Side-chain substitutions in a nanobody against a Paenibacillus flagellar protein

The starting design was a nanobody of 118 residues, numbered here sequentially along the chain, modelled against a flagellar protein from Paenibacillus. The target sequence may represent only one domain of that protein.

Target sequence: MSVQSLVNLLEQLDVAHKYMLDLAILKKKAVMDNNVDSLIRLMNQETKGMKQIELLEQQRVSEAQQFLQACGIKSQLNLTLTEISRLVFDIEDKQKLLQIQKQLSETMTQLKEANDLNQKLMEQSLSFIDYSLEVMVGRPNQEATYQHPSERNSGLGSRAGIFDSRA

Starting nanobody sequence: QVKLEESGGGLVQAGGSLRLSCAASGRTSSPDIMGWFRQTPGKERELVAAIGSLAGSTHYADSVKGRFTISRDNAKSTVYLQMNSLKPEDTAVYYCAAEDFEYDLDYWGPGTQVTVSS

Predicted starting complex, target first:
Amino acid sequence: MSVQSLVNLLEQLDVAHKYMLDLAILKKKAVMDNNVDSLIRLMNQETKGMKQIELLEQQRVSEAQQFLQACGIKSQLNLTLTEISRLVFDIEDKQKLLQIQKQLSETMTQLKEANDLNQKLMEQSLSFIDYSLEVMVGRPNQEATYQHPSERNSGLGSRAGIFDSRA
Amino acid sequence: QVKLEESGGGLVQAGGSLRLSCAASGRTSSPDIMGWFRQTPGKERELVAAIGSLAGSTHYADSVKGRFTISRDNAKSTVYLQMNSLKPEDTAVYYCAAEDFEYDLDYWGPGTQVTVSS
Repeated sequence: MSVQSLVNLLEQLDVAHKYMLDLAILKKKAVMDNNVDSLIRLMNQETKGMKQIELLEQQRVSEAQQFLQACGIKSQLNLTLTEISRLVFDIEDKQKLLQIQKQLSETMTQLKEANDLNQKLMEQSLSFIDYSLEVMVGRPNQEATYQHPSERNSGLGSRAGIFDSRA
Repeated sequence: QVKLEESGGGLVQAGGSLRLSCAASGRTSSPDIMGWFRQTPGKERELVAAIGSLAGSTHYADSVKGRFTISRDNAKSTVYLQMNSLKPEDTAVYYCAAEDFEYDLDYWGPGTQVTVSS
């Protein structure tokens, strides 16, 4: 439970978010090219990448709590990385932590901007979005039967076994 | 099964350069992320640099920014670490690592020693 362990987890989070940024760049191209097959694959990869980020975030919270306990602090609050850094007295360790915090924050901002743009592009291409949903969950009965058929069809028999893994 | 194999380690004088290579074999596609970690005796392993397979986004530890450059050749499934302006504190075992988000397993090379003499 060291500062280096926390820094390592933050660096792994930054790497995972940069990979998500790469996916967002490719997703933009798939939307603009109306390449539905690529869009479906990229959305599946995004789902898997988000699960990995969630796991890394759980580990980061645990490491931060263990660090606080090792410092003799009983904290039930999630301290910010800035607040945790004020408890780090070794100047080199403090600088490492603050620098990776800054880098991760910058990466997350870039990812948010890319995702916001992709959402706007997908909204402008409603027929592309409707087609993608039909392919993923798409059954001919969907056009006439339900407002939101995908997650609610589990009681009506098995589908062709495919889209419950979409996340 | 992916197998990672490092090369290019060795002894170098401070201020010198080395180029590490890591070849991934056993798959038809490159892993999602490849990179380098390093470890000195008695210390935790630390991330040095990483590169994504797609748009090639990179990450560097602050201690190596401006001196080290990571790159990859997807056709060869190989990642490189160009290490310039080496310092004695860069002395470590360098491990190649790869991550594929579709599988739970990380892949690690056996490590290569880099020694920087003063």

All structures and effects described here were computed by a structure prediction model, not measured, and may not reflect real binding. In the starting model the nanobody lay against a largely helical surface of the target. In CDR1, D32 hydrogen-bonded to Y19 of the target and I33 sat against V15 and Y19. CDR2 ran alongside: L54 met Y19, L23 and L26, S57 hydrogen-bonded to D22, and H59 reached E11, D14 and V15. CDR3 contributed E99, hydrogen-bonded to Q52, F101, resting on Y19, K48, G49 and Q52, and E102, in a salt bridge with K48. At the edge, framework residue E44 hydrogen-bonded to S2 and S5, while L47 touched E11.

The first substitution was E99G, in CDR3. Seemingly, the E99G variant's predicted affinity for the target was much higher than that of the starting design, and it became the incumbent. E99 had hydrogen-bonded to Q52 of the target, whereas G99 made no lasting contact. Elsewhere, the binder's H59 gained a hydrogen bond to E11, and E44 lost one to the backbone of S5. These exchanges do not account for so large a gain. One possible reason is that removing a negative charge eased repulsion within a CDR3 rich in acidic residues.

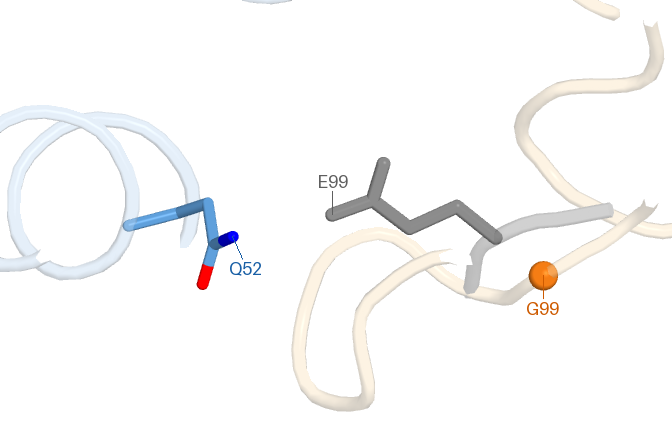
Close-up of E99G with target residue Q52, showing the old side chain in gray, the new one in orange and the target in blue. In every panel, a dashed line is a polar contact in that particular model; the text follows the consensus of the predictions, so the two can differ.

The next variant carried A55D, in CDR2. With A55D, the binder was predicted to bind the target far less tightly, and the incumbent stood. A55 had rested against D22 of the target and hydrogen-bonded to it through its own backbone. The model gave no trustworthy placement for the variant, so its new contacts could not be read. A likely cause is charge: the substitution brought a second carboxylate to a site already occupied by the target's D22.

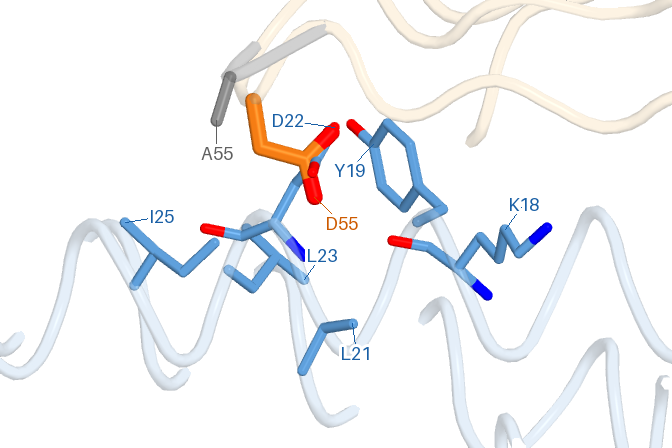
Close-up of A55D, laid onto the earlier design's pose, with target residues K18, Y19, L21, D22, L23 and I25.

Also in CDR2, S57G replaced a small polar residue with glycine. Swapped into the incumbent, the S57G substitution strongly impaired predicted binding to the target and was not kept. S57 had made two hydrogen bonds to D22 of the target, one through its side chain and one through its backbone, and had also touched K18. No reliable pose was obtained for the variant. The loss of the hydroxyl, which glycine cannot replace, probably contributed.

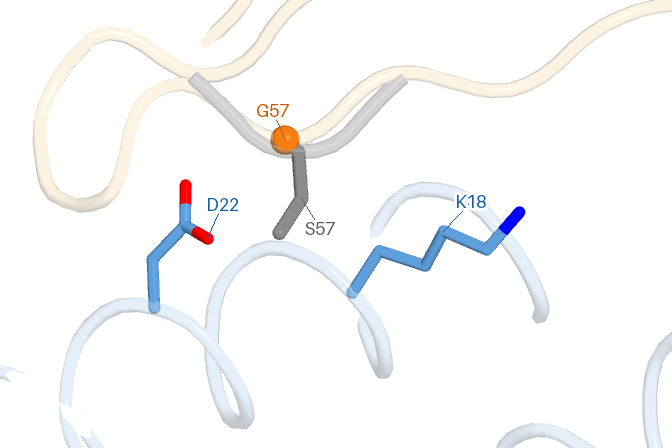
Close-up of S57G, laid onto the earlier design's pose, with target residues K18 and D22.

D32V altered CDR1, exchanging an acidic side chain for a branched hydrophobic one. Following D32V, predicted binding to the target was greatly reduced, and the incumbent was retained. D32 had both hydrogen-bonded to Y19 of the target and lain against it. The variant's pose was too uncertain to show what replaced those contacts. Valine is of moderate size but cannot form a side-chain hydrogen bond, which may explain the loss.

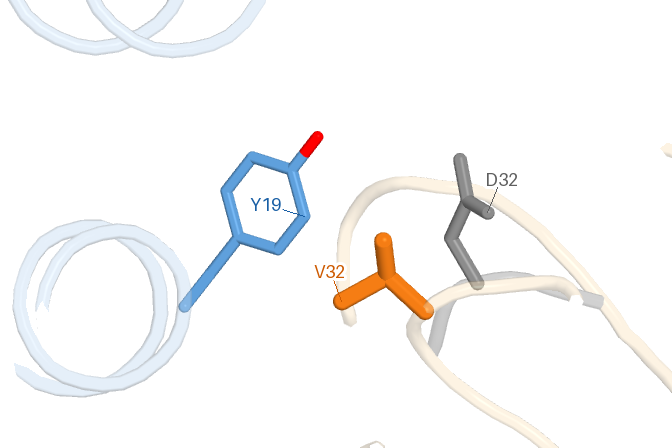
Close-up of D32V with target residue Y19.

G52L introduced a large hydrophobic side chain into CDR2. The G52L variant's predicted affinity improved over that of the incumbent, whose place it took. G52 had made only slight contact with D22 of the target; L52 lay against K18, Y19 and D22. The gain had a price, since I33 and A50 of the binder lost their contacts with V15, and S57 its contact with K18. The added hydrophobic surface beside Y19 presumably outweighed those losses.

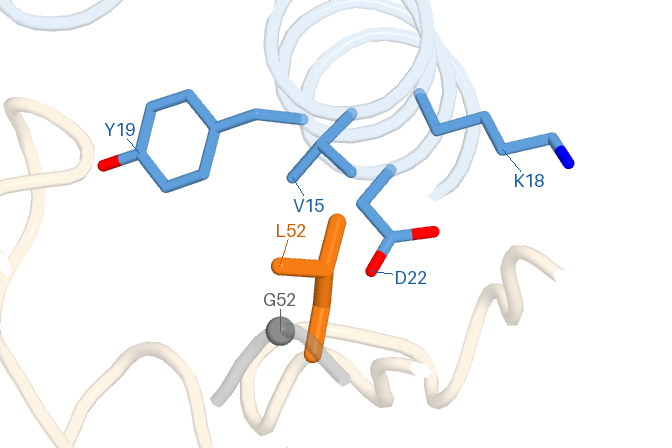
Close-up of G52L with target residues V15, K18, Y19 and D22.

Y103E placed an acidic residue in CDR3. Relative to the incumbent, predicted binding persisted essentially unchanged with Y103E, and the substitution was not carried forward. Neither Y103 nor E103 held a lasting contact with the target. A side chain that takes no part in the interface would be expected to matter little, which fits this result.

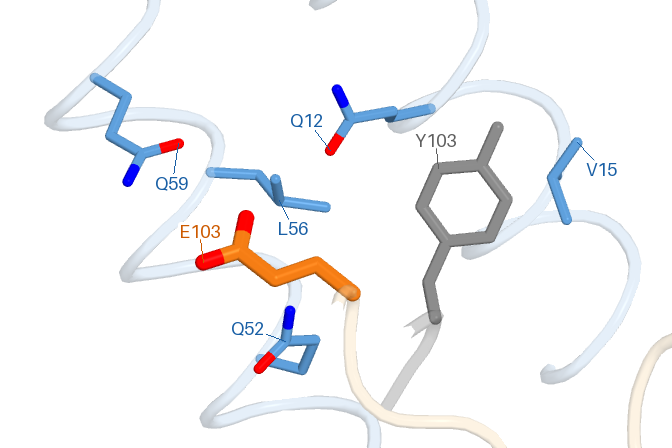
Close-up of Y103E with target residues Q12, V15, Q52, L56 and Q59.

The same tyrosine was then changed by Y103F, which removes only the hydroxyl. Seemingly, the Y103F variant's predicted affinity for the target was about the same as that of the incumbent, which remained in place. F103 did gain a contact with V15 of the target that Y103 had lacked. That single hydrophobic contact was apparently too small a change to shift the prediction.

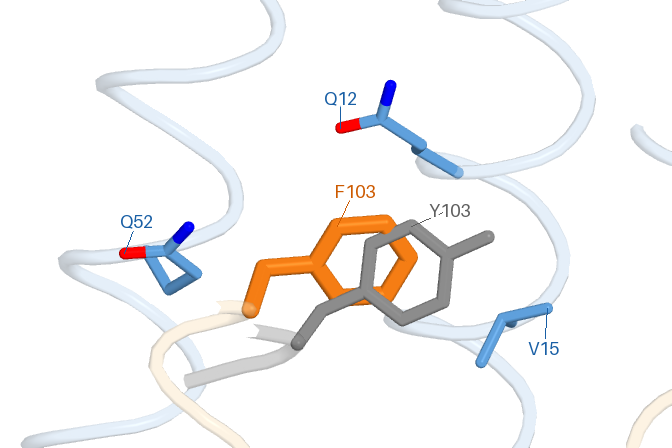
Close-up of Y103F with target residues Q12, V15 and Q52.

S57G was examined again, now in the background containing G99 and L52. With S57G, the binder was once more predicted to bind the target far less tightly, and the incumbent was unchanged. This time a pose could be read. Both hydrogen bonds from S57 to D22 of the target were gone, and G57 made only marginal contact with that residue. The binder's K65 gained a hydrogen bond to Q103, while F101 lost its contact with G49. The new bond evidently did not compensate for losing the polar link to D22.

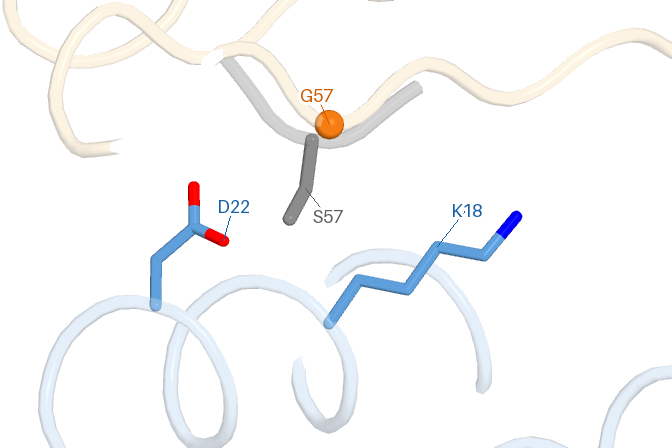
Close-up of S57G in the later background, with target residues K18 and D22.

F101L exchanged an aromatic side chain in CDR3 for a smaller aliphatic one. Swapped into the incumbent, the F101L substitution did not appreciably alter predicted binding to the target, and F101 was kept. F101 had lain against Y19 and G49 of the target; L101 met A16, Y19 and Q52. Both residues are hydrophobic, and both touched Y19, so the aromatic ring was apparently not essential here.

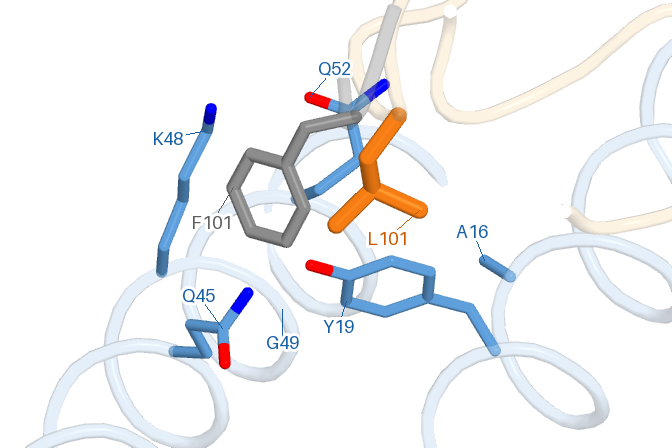
Close-up of F101L with target residues A16, Y19, Q45, K48, G49 and Q52.

E102I replaced another acidic residue of CDR3 with a hydrophobic one. Following E102I, predicted binding to the target was enhanced, and the variant became the incumbent. The salt bridge between E102 and K48 in the starting model was already absent from the pose preceding this substitution, where E102 made only slight contact with Q52. I102 instead lay against Q12 and V15 of the target, and its backbone hydrogen-bonded to Q52. Other binder residues shifted too: D32 regained its hydrogen bond to Y19, I33 its contact with V15, and A55 reached L26, while F101 lost Y19 and G49. An uncharged, hydrophobic side chain plausibly suited the surface near V15 better than glutamate did.

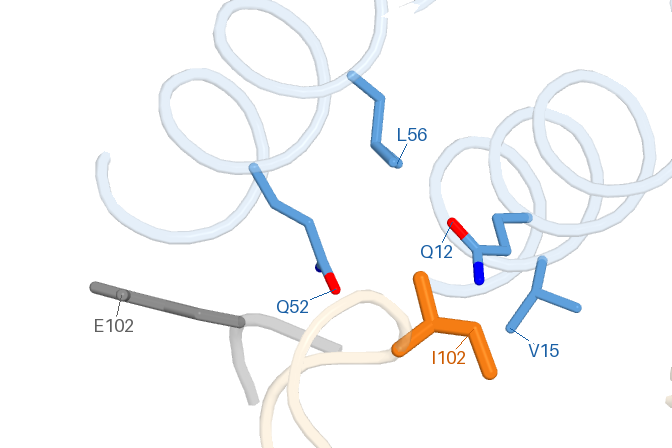
Close-up of E102I, with the old binder laid onto the new pose, and target residues Q12, V15, Q52 and L56.

By this stage Y103 had contacts of its own, with Q52, L55 and L56 of the target, and Y103S removed most of its bulk. Predicted affinity with Y103S was nonetheless retained at about the level of the incumbent, which was not replaced. S103 only grazed Q12 and L56. The binder's I33 lost V15 and I102 lost its backbone hydrogen bond to Q52, while L52 gained a contact with D22. The contacts alone do not explain why so much could be lost at so little predicted cost.

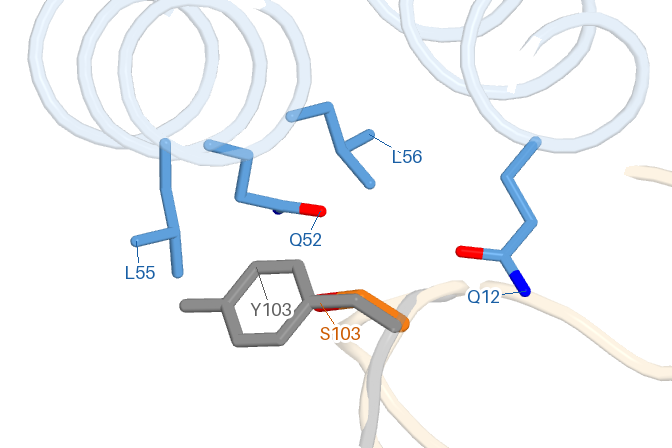
Close-up of Y103S with target residues Q12, Q52, L55 and L56.

L54I, in CDR2, kept the side chain's size and changed only its branching. Relative to the incumbent, predicted binding persisted at about the same level with L54I, and L54 was retained. L54 had touched Y19, D22 and L23 of the target; I54 kept all three and added L26. The two residues are similarly hydrophobic, which probably explains their equivalence.

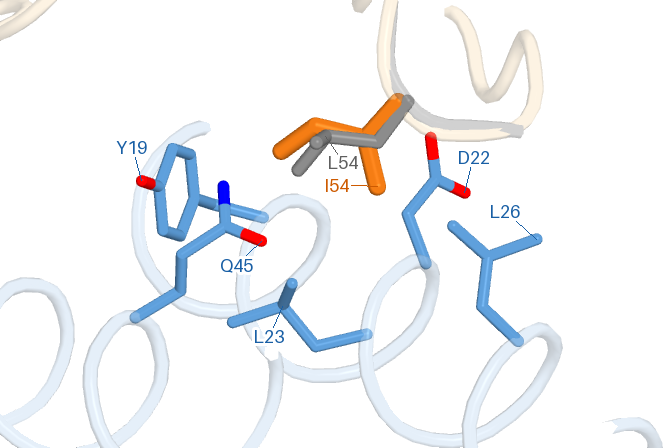
Close-up of L54I with target residues Y19, D22, L23, L26 and Q45.

Y103F was then repeated with I102 in place. Seemingly, the Y103F variant's predicted affinity for the target was now lower than that of the incumbent, which stood. F103 kept Q52 and L56 but lost L55. Farther away, D32 lost both its hydrogen bond to and its packing against Y19, and I33 lost V15. The missing hydroxyl is a poor explanation by itself, because serine at 103, without the tyrosine's phenol, had cost little. The loss of the polar D32 contact is a likelier contributor.

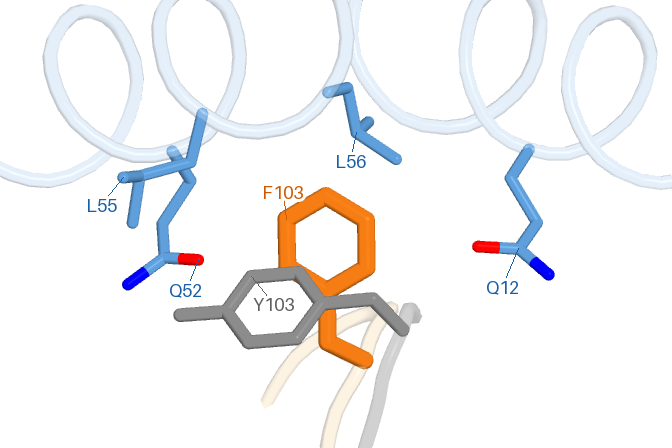
Close-up of Y103F in the later background, with target residues Q12, Q52, L55 and L56.

I33A shortened a hydrophobic side chain in CDR1. With I33A, the binder was predicted to bind the target far less tightly, and the incumbent was kept. I33 had rested on V15 of the target; A33 held no lasting contact, and the whole binder adopted a different pose. Alanine's smaller hydrophobic surface may have failed to support the original arrangement. The lost V15 contact cannot be the whole account, since it had also been absent from variants that fared much better.

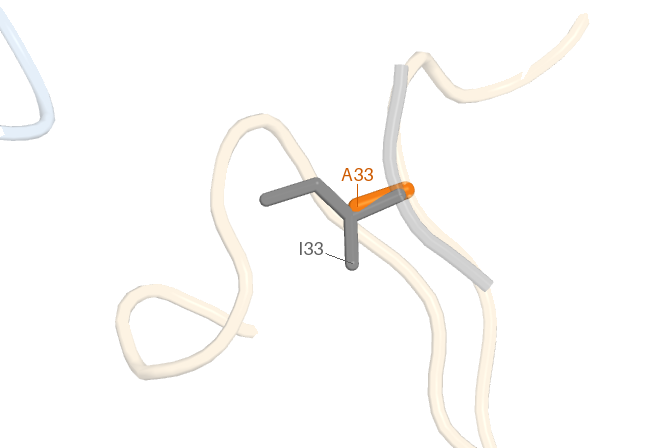
Close-up of I33A, with the old binder laid onto the new pose and no target residue close enough to be drawn.

S57A offered a finer test of the serine in CDR2, removing its hydroxyl while keeping a small side chain. Swapped into the incumbent, the S57A substitution severely impaired predicted binding to the target and was rejected. S57 had again formed both side-chain and backbone hydrogen bonds to D22 of the target, and the variant yielded no dependable pose. As alanine lacks glycine's flexibility, the shared loss of the hydroxyl is the simplest explanation for the failures of both.

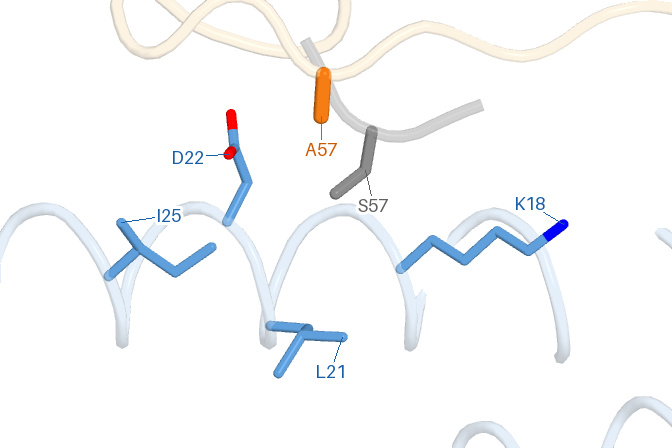
Close-up of S57A with target residues K18, L21, D22 and I25.

Y103L put an aliphatic side chain at the CDR3 position already varied several times. Following Y103L, predicted binding to the target was largely unaltered, and Y103 remained. L103 kept the contacts with Q52, L55 and L56 and added a backbone hydrogen bond to Q52. Nearby, F101 regained Y19, I102 touched A16 but lost its own backbone bond to Q52, and D104 hydrogen-bonded to Q52. Leucine's hydrophobic character probably let it stand in for tyrosine.

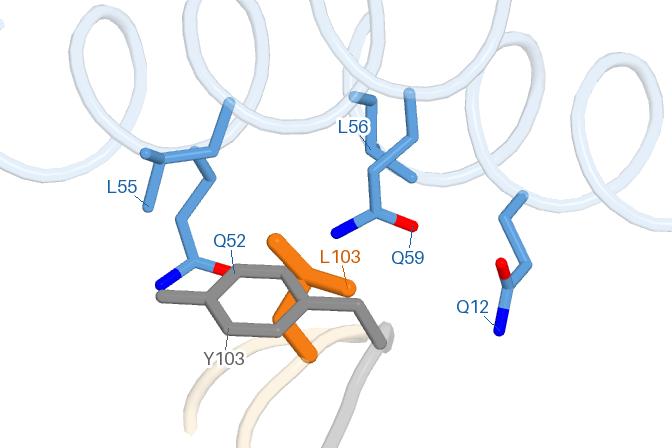
Close-up of Y103L with target residues Q12, Q52, L55, L56 and Q59.

The best design overall was therefore the incumbent carrying E99G+G52L+E102I, with a predicted affinity far above that of the starting nanobody.

Final nanobody sequence: QVKLEESGGGLVQAGGSLRLSCAASGRTSSPDIMGWFRQTPGKERELVAAILSLAGSTHYADSVKGRFTISRDNAKSTVYLQMNSLKPEDTAVYYCAAGDFIYDLDYWGPGTQVTVSS

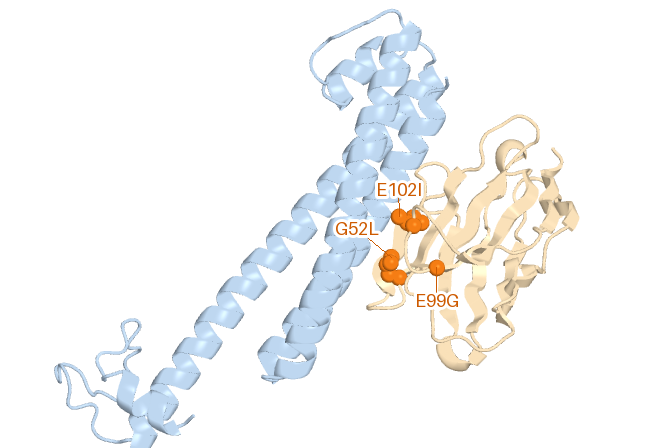
The whole final complex, with the target in pale blue, the binder in pale orange and the side chains that differ from the start shown as orange spheres.

Taken together, the predictions favored a binder that set hydrophobic side chains against the target's helices and kept a few well-placed polar groups. The firmest requirement was serine at 57, whose hydroxyl faced D22 of the target: glycine failed in two backgrounds and alanine in a third. Aspartate at 32, beside Y19, was strongly preferred to valine, and isoleucine at 33, near V15, to alanine. Position 55 called for a small, uncharged residue, as a second acid near D22 was heavily penalized. Leucine at 52 and isoleucine at 102 were each favored over the residue they replaced, adding hydrophobic contact around Y19 and V15 respectively.

Other positions were more forgiving. Leucine and isoleucine served equally at 54, as did phenylalanine and leucine at 101. Position 103 tolerated serine and leucine, but phenylalanine was neutral in one background and unfavorable in another, so its effect depended on its neighbors. Glycine was much preferred to glutamate at 99, though the contacts left the reason open and no other residue was tried there. For this surface, the predictions advise against acids near D22, against losing the polar groups at 32 and 57, and against trimming the hydrophobic side chain at 33.